# Shaping a minibinder against the ferric uptake regulation protein

A tyrosine at the start of a helix, offering both its ring and its backbone to a partner, marks this site on the bacterial ferric uptake regulation protein. The binder is a helical miniprotein of 69 residues. Nothing here is measured: structures and effects on binding are all computed predictions.

Target sequence: MSSQKKQYIETLNQYLSTKGLKKTHQRDVICNIFFAPPHRHYRIEDILEKSRKEDSTISYATVYRTLMLLVEAGLATQRHFGKGQSLFESVASHHHDHLICTQCGVIIEFENDAIEKLQESVAKKHNFKLTNHKMELYGLCHKCK

Starting binder: PSQEEVHRFLFRFFAYLEATGELSPAAAELDARIKHWIEDGPDDPAERQRQLEGMQRRLAELEAAYRAQ

Structure prediction before any mutation:
Amino acid sequence: MSSQKKQYIETLNQYLSTKGLKKTHQRDVICNIFFAPPHRHYRIEDILEKSRKEDSTISYATVYRTLMLLVEAGLATQRHFGKGQSLFESVASHHHDHLICTQCGVIIEFENDAIEKLQESVAKKHNFKLTNHKMELYGLCHKCK
Amino acid sequence: PSQEEVHRFLFRFFAYLEATGELSPAAAELDARIKHWIEDGPDDPAERQRQLEGMQRRLAELEAAYRAQ
Repeated sequence: MSSQKKQYIETLNQYLSTKGLKKTHQRDVICNIFFAPPHRHYRIEDILEKSRKEDSTISYATVYRTLMLLVEAGLATQRHFGKGQSLFESVASHHHDHLICTQCGVIIEFENDAIEKLQESVAKKHNFKLTNHKMELYGLCHKCK
Repeated sequence: PSQEEVHRFLFRFFAYLEATGELSPAAAELDARIKHWIEDGPDDPAERQRQLEGMQRRLAELEAAYRAQ
């Protein structure tokens, strides 16, 4: 468990070094929360609330900046829903496809073999070798419809 | 504003917070402006730029007040 998290943190630290940025306590706190199992989709406010229990001086700006550094380093993905609002997910999560509620942000993970086969068929038609995919379906969940 | 300009401003604010070691009421107010700007700011690029510049000026004021202590 912790070896995977340590690997991601080391990758971030290497990326920060290329930008001339030093390791900070507050970034460590944020990353430990973000990469902790179970891997989840986080709003910035979710991370902020949890991180402030460790260090009450952590700001929204610091959480936002840290998550964007993770995206830039290839360790997180950012998904938008609604105006300006985002969900962040670590690349360690095993995800295929998502239903995303644009109102409340709930994410339902799914896999469908028929969809997978259609994706492979499209790739074959275009002489493409698929190595990965992400599919996001946006709408309203049962509580928000 | 360019992505680089925004990142540089956010880094400068982080450096200020690290130097002071606290999230003072004044700093928390600027942090809330940053949050609003990121999540619900204007679509018009000129207005986005003006608001970023306002936040930059506010940060400069906080930095100056800190240096005067």

Each variant makes one mutation in the running best, initially the starting binder, and is compared with it.

## 1. Phe11 to Arg

Binder Phe11, in the first helix, rests against target Leu21. What does arginine do here?

Result: The variant scores above the starting binder and becomes the running best. Arg11 keeps the Leu21 contact and also meets target Arg65, despite their like charges. The position may prefer a polar residue, but the contacts do not clearly explain the gain.

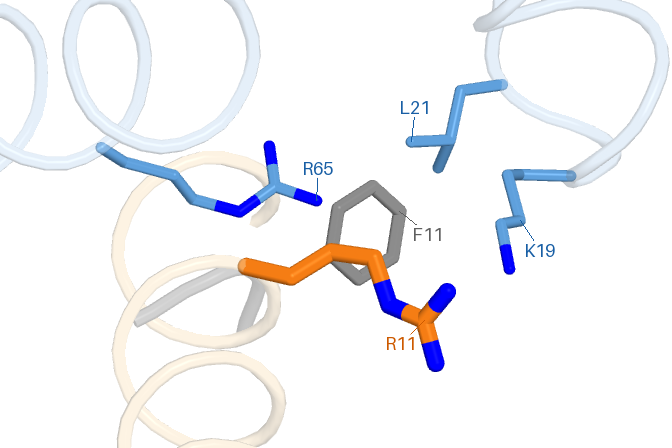
Phe11 to Arg, with the old side chain gray, the new one orange, and target Lys19, Leu21 and Arg65 blue. Dashes in these pictures mark polar contacts in a single prediction; a bond that most other predictions lack is treated as absent in the text.

## 2. Phe14 to Ile

One turn along, binder Phe14 lies against target Thr24 and Thr62. How does a smaller, branched hydrophobe fare?

Result: Isoleucine is predicted to strengthen binding greatly and is carried forward. It nestles against target Ala61, Thr62 and Arg65. Binder His7 gains a hydrogen bond to Arg65, while binder Leu10 and Ile34 lose contact with Arg65 and Ala61, respectively. The compact side chain probably fits this target helix better than a ring.

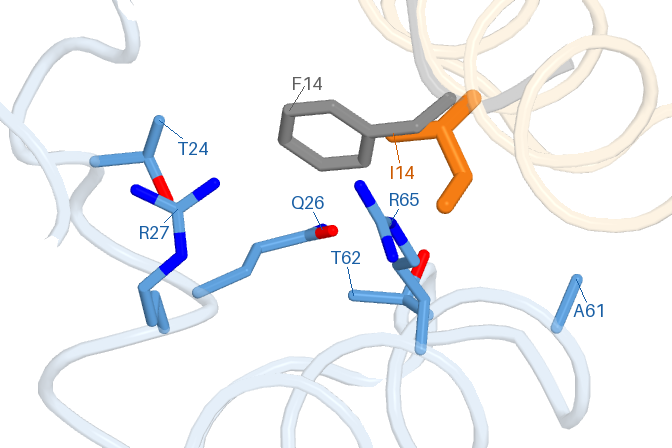
Phe14 to Ile, with target Thr24, Ala61, Thr62 and Arg65.

## 3. Ile14 to Gln

Binder Ile14 touches target Ala61, Thr62 and Arg65. What if it becomes polar glutamine?

Result: This variant scores below the running best, so Ile14 stays. Gln14 trades the packing for a hydrogen bond to Arg65. Binder His7 loses its hold on Arg65, although Leu10 and Ile34 recover their earlier contacts. Close nonpolar packing seems worth more here than the new bond.

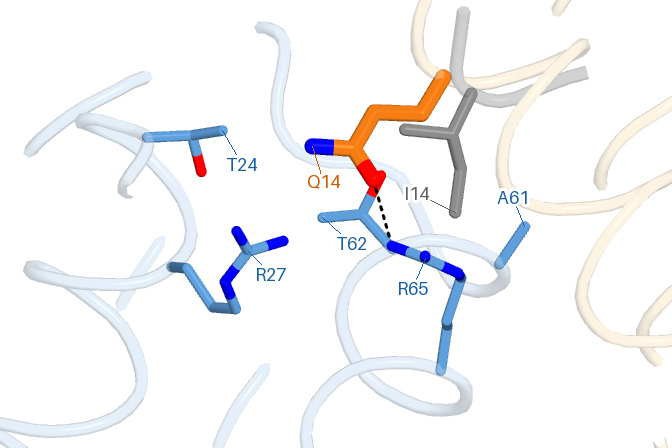
Ile14 to Gln, beside target Ala61, Thr62 and Arg65.

## 4. Asp31 to Asn

In the second helix, binder Asp31 touches target Ser59 and Tyr60 and hydrogen-bonds to the backbone of Tyr60 and Ala61. How does its neutral counterpart compare?

Result: Asparagine is predicted to be very harmful and is dropped. The variant has no reliably modelled binding position. Backbone NH groups at the start of a helix suit a carboxylate, and an amide probably caps them less well.

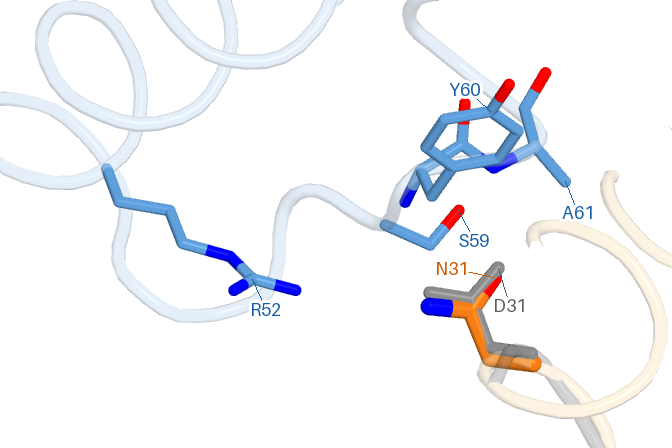
Asp31 to Asn, overlaid on the earlier design's pose, with target Ser59, Tyr60 and Ala61.

## 5. Lys35 to Arg

Binder Lys35, in the second helix, lies against target Glu45 and Tyr60, forming a salt bridge with Glu45. What follows from exchanging one positive residue for another?

Result: The exchange is predicted to be harmless but no gain, and Lys35 stays. Arginine preserves the salt bridge and the Tyr60 contact, suggesting that either long, positive side chain serves.

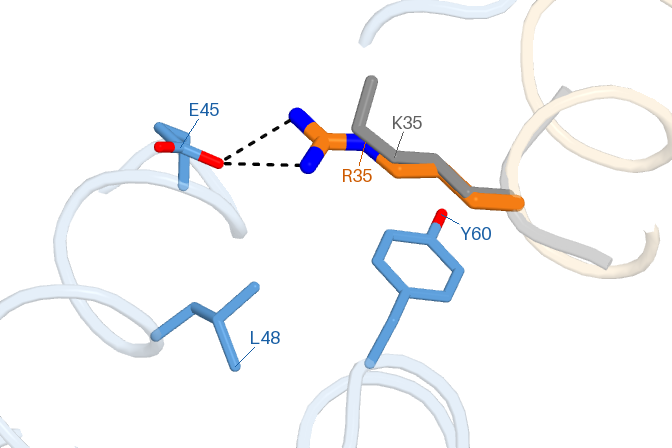
Lys35 to Arg, near target Glu45, Leu48 and Tyr60.

## 6. Asp31 to Leu

Binder Asp31 still bonds to the target backbone at Tyr60 and Ala61. How does nonpolar leucine do?

Result: It scores far below the running best and is discarded. The binder cannot be placed with confidence, so its new contacts are unknown. Leucine's side chain cannot accept hydrogen bonds, which, together with the asparagine result, points to a need for the carboxylate.

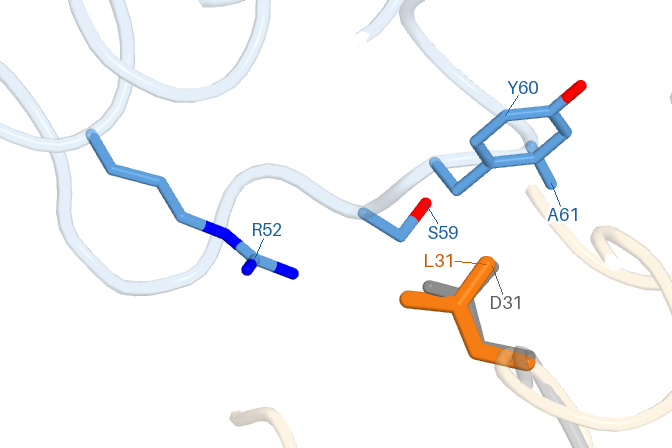
Asp31 to Leu, overlaid on the earlier design's pose, with target Ser59, Tyr60 and Ala61.

## 7. Leu23 to Gln

Binder Leu23, in the loop between the first two helices, leans on target Thr57. What is the effect of glutamine?

Result: The mutation is predicted to weaken binding sharply and is not kept. Gln23 only grazes target Arg52, Thr57, Ile58 and Ser59, and binder His7 stops packing against target Arg65. A flexible amide probably replaces leucine's nonpolar surface poorly.

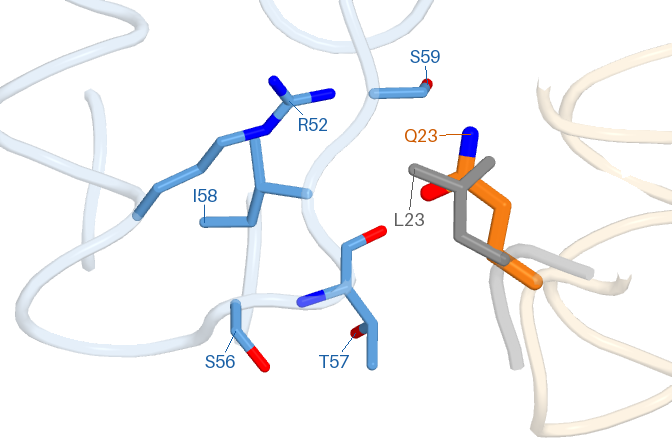
Leu23 to Gln, with target Arg52, Thr57, Ile58 and Ser59.

## 8. Leu23 to Ala

What happens when binder Leu23, against target Thr57, stays nonpolar but shrinks to alanine?

Result: The variant scores far below the running best, and Leu23 remains. Ala23 makes no lasting target contact, and binder His7 again loses its packing with target Arg65. A methyl group appears too short to reach.

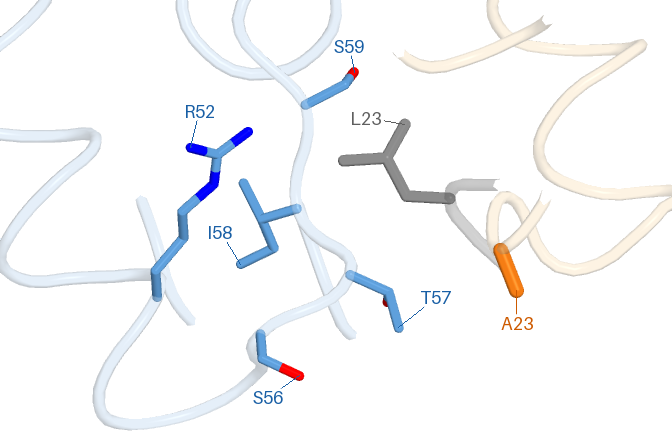
Leu23 to Ala, with target Arg52 and Ser56 through Ser59.

## 9. Leu17 to His

Binder Leu17, in the first helix, only brushes target Ser59. How does histidine compare?

Result: A large weakening of binding is predicted, so Leu17 stays. Yet His17 sits against target Thr57 and hydrogen-bonds to its backbone. These added contacts do not explain the loss, though leucine might help support the binder's own shape.

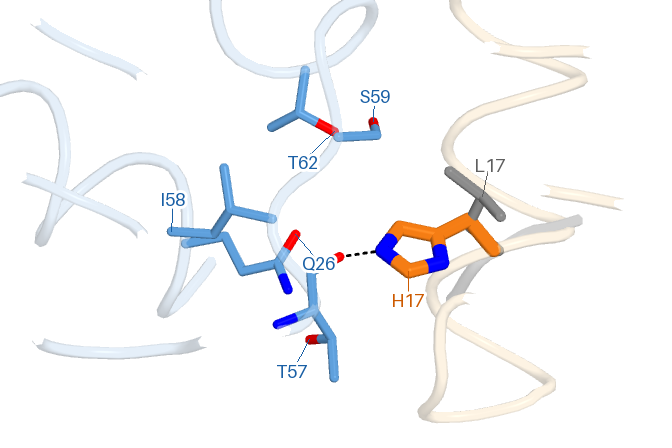
Leu17 to His, near target Thr57, Ser59 and Thr62.

## 10. Leu23 to Asp

What does a negative charge do where binder Leu23 meets target Thr57?

Result: Aspartate is predicted to be very harmful and is set aside. It finds no stable partner on the target. Short and charged, it likely prefers water to the surface that leucine covers.

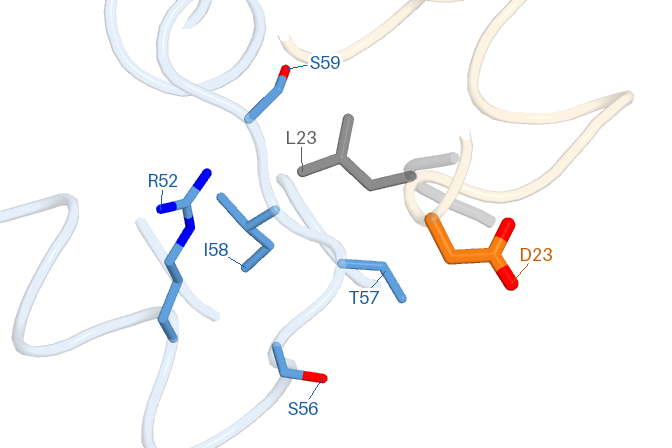
Leu23 to Asp, with target Arg52 and Ser56 through Ser59.

## 11. Glu39 to Trp

Binder Glu39, in the second helix, touches and hydrogen-bonds to target Tyr60, but sits near the like charge of target Glu45. How does large, neutral tryptophan fare?

Result: It scores far below the running best and is dropped. No dependable bound arrangement emerges. The bulky ring may crowd the interface, outweighing any relief from charge repulsion.

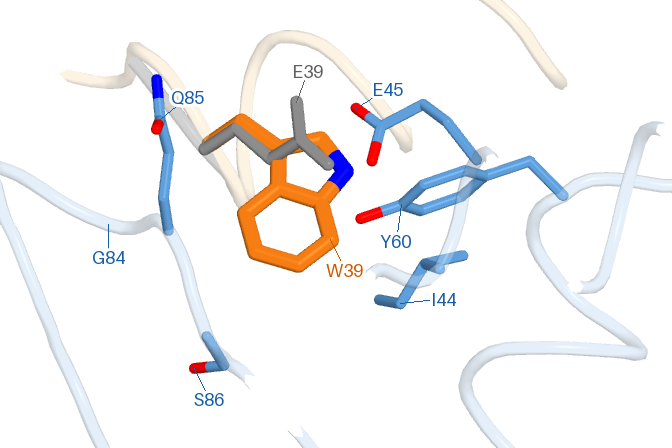
Glu39 to Trp, overlaid on the earlier design's pose, with target Glu45, Tyr60 and Gly84.

## 12. Leu17 to Val

Binder Leu17 makes only glancing contact with target Ser59. What about a smaller hydrophobe?

Result: Valine is predicted to weaken binding and is not kept. It scarcely reaches target Thr57, while binder Leu23 gains contact with Ser59. As with histidine, the contacts give no clear cause; valine's lower preference for helices may contribute.

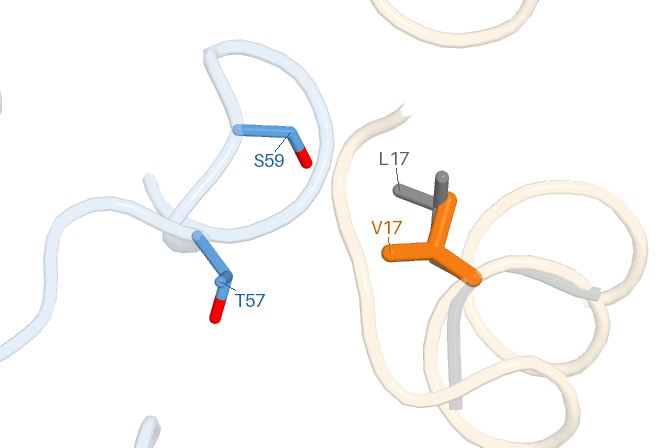
Leu17 to Val, beside target Thr57 and Ser59.

## 13. Arg11 to Asp

In the running best, binder Arg11 rests on target Leu21. What does reversing its charge do?

Result: The mutation is predicted to be helpful, and this variant becomes the running best. Asp11 keeps the Leu21 contact and forms a salt bridge with target Arg65, while binder His7 gains contact with target Met68. Complementing the charge of Arg65 is the likely benefit.

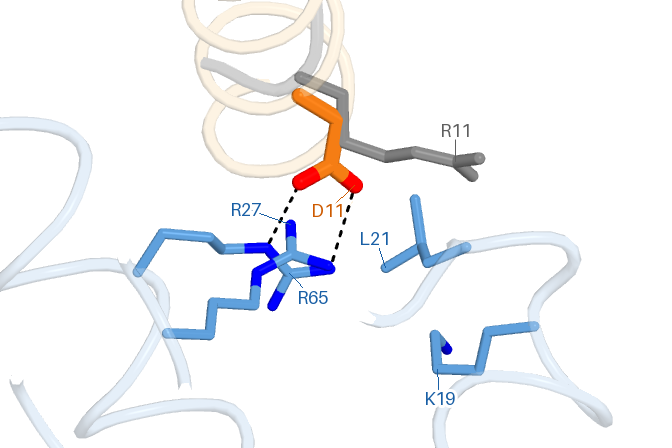
Arg11 to Asp, with target Lys19, Leu21, Arg27 and Arg65.

## 14. Leu23 to Tyr

How does an aromatic ring do in place of binder Leu23, against target Thr57?

Result: The variant scores about level with the running best, which keeps Leu23. Tyr23 lies against target Arg52, Thr57 and Ser59 and hydrogen-bonds to Arg52. Its ring plausibly supplies the nonpolar bulk that glutamine, alanine and aspartate lack, though the extra contacts bring no clear advantage.

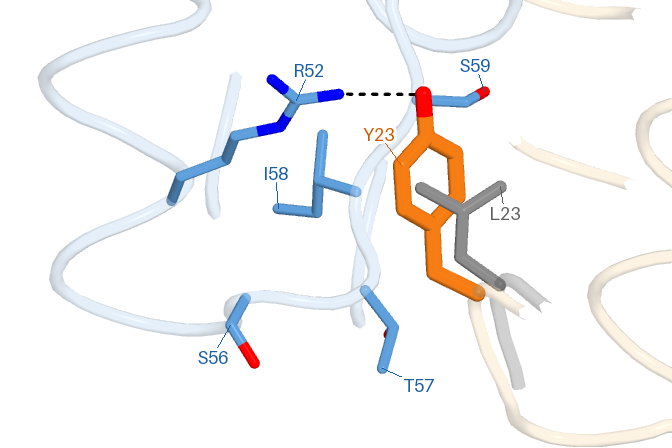
Leu23 to Tyr, with target Arg52, Thr57 and Ser59.

## 15. Glu18 to His

Binder Glu18, in the first helix, just skims target Thr24. What is the effect of histidine?

Result: Predicted binding is essentially unchanged, and Glu18 stays. His18 touches Thr24 just as lightly, so this position probably contributes little to the interface.

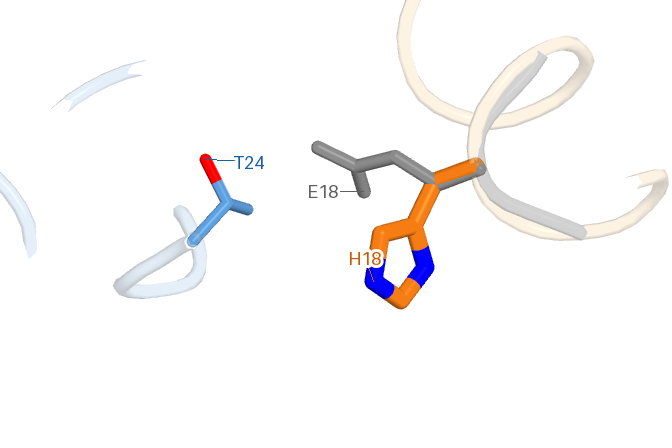
Glu18 to His, next to target Thr24.

## 16. Glu39 to Ser

Binder Glu39 still bonds to target Tyr60, close to target Glu45. How does small, neutral serine compare?

Result: Serine is predicted to be harmless, with no real gain, so Glu39 remains. Ser39 gives up Tyr60 and only grazes target Lys83 and Gly84, while binder Ile34 regains contact with target Ala61. Losing the hydrogen bond and losing the repulsion may roughly cancel.

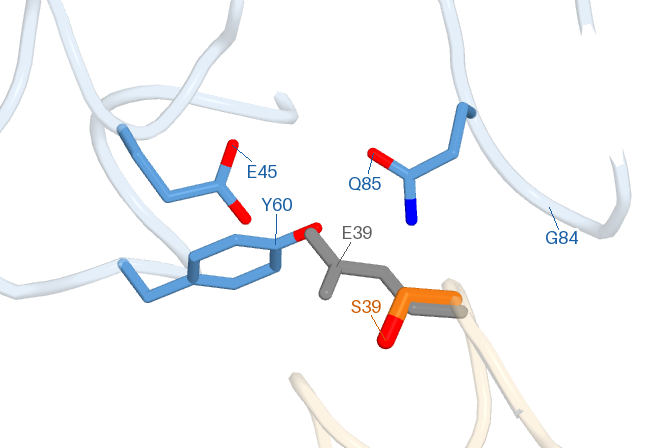
Glu39 to Ser, with target Glu45, Tyr60 and Gly84.

## The final design and what the target wants

The best design overall is variant 13, which differs from the start by Phe11 to Asp and Phe14 to Ile. It scores far above the starting binder, and its interface is predicted with confidence.

Final binder: PSQEEVHRFLDRFIAYLEATGELSPAAAELDARIKHWIEDGPDDPAERQRQLEGMQRRLAELEAAYRAQ

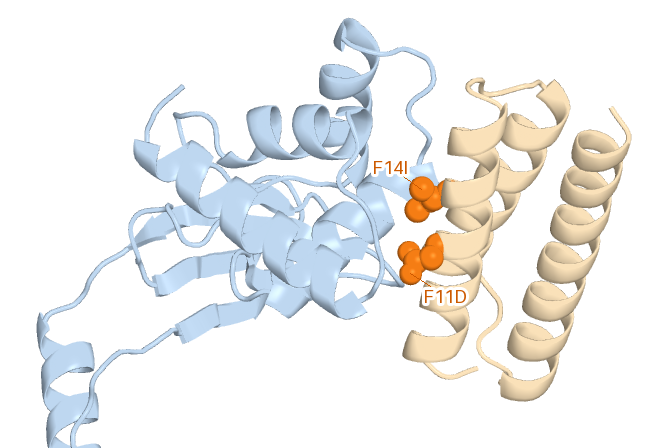
The whole final complex, with the target pale blue, the binder pale orange, and side chains that differ from the start as orange spheres.

On the binder's first helix, the predictions favor a compact hydrophobe at position 14, against target Ala61, Thr62 and Arg65, and an acid at position 11 to pair with Arg65. In the loop, they favor leucine or tyrosine at position 23, covering target Thr57. On the second helix, they favor aspartate at position 31 for the backbone of target Tyr60 and Ala61, and accept lysine or arginine at position 35 opposite target Glu45.

Other modelled contacts are not tested by mutation. Binder His7 hydrogen-bonds to target Arg65 and Glu72, binder Leu10 and Ile38 meet target Tyr64, and binder Phe13 covers target Ala61. Target Lys83 bonds to the backbone of binder Gly41 and forms a salt bridge with binder Asp43.

In the binder, the predictions argue against removing the carboxylate at 31, putting small or flexible polar residues at 23, using phenylalanine or glutamine at 14, or placing tryptophan at 39. They also favor keeping Leu17, a residue that hardly touches the target yet tolerates neither histidine nor valine.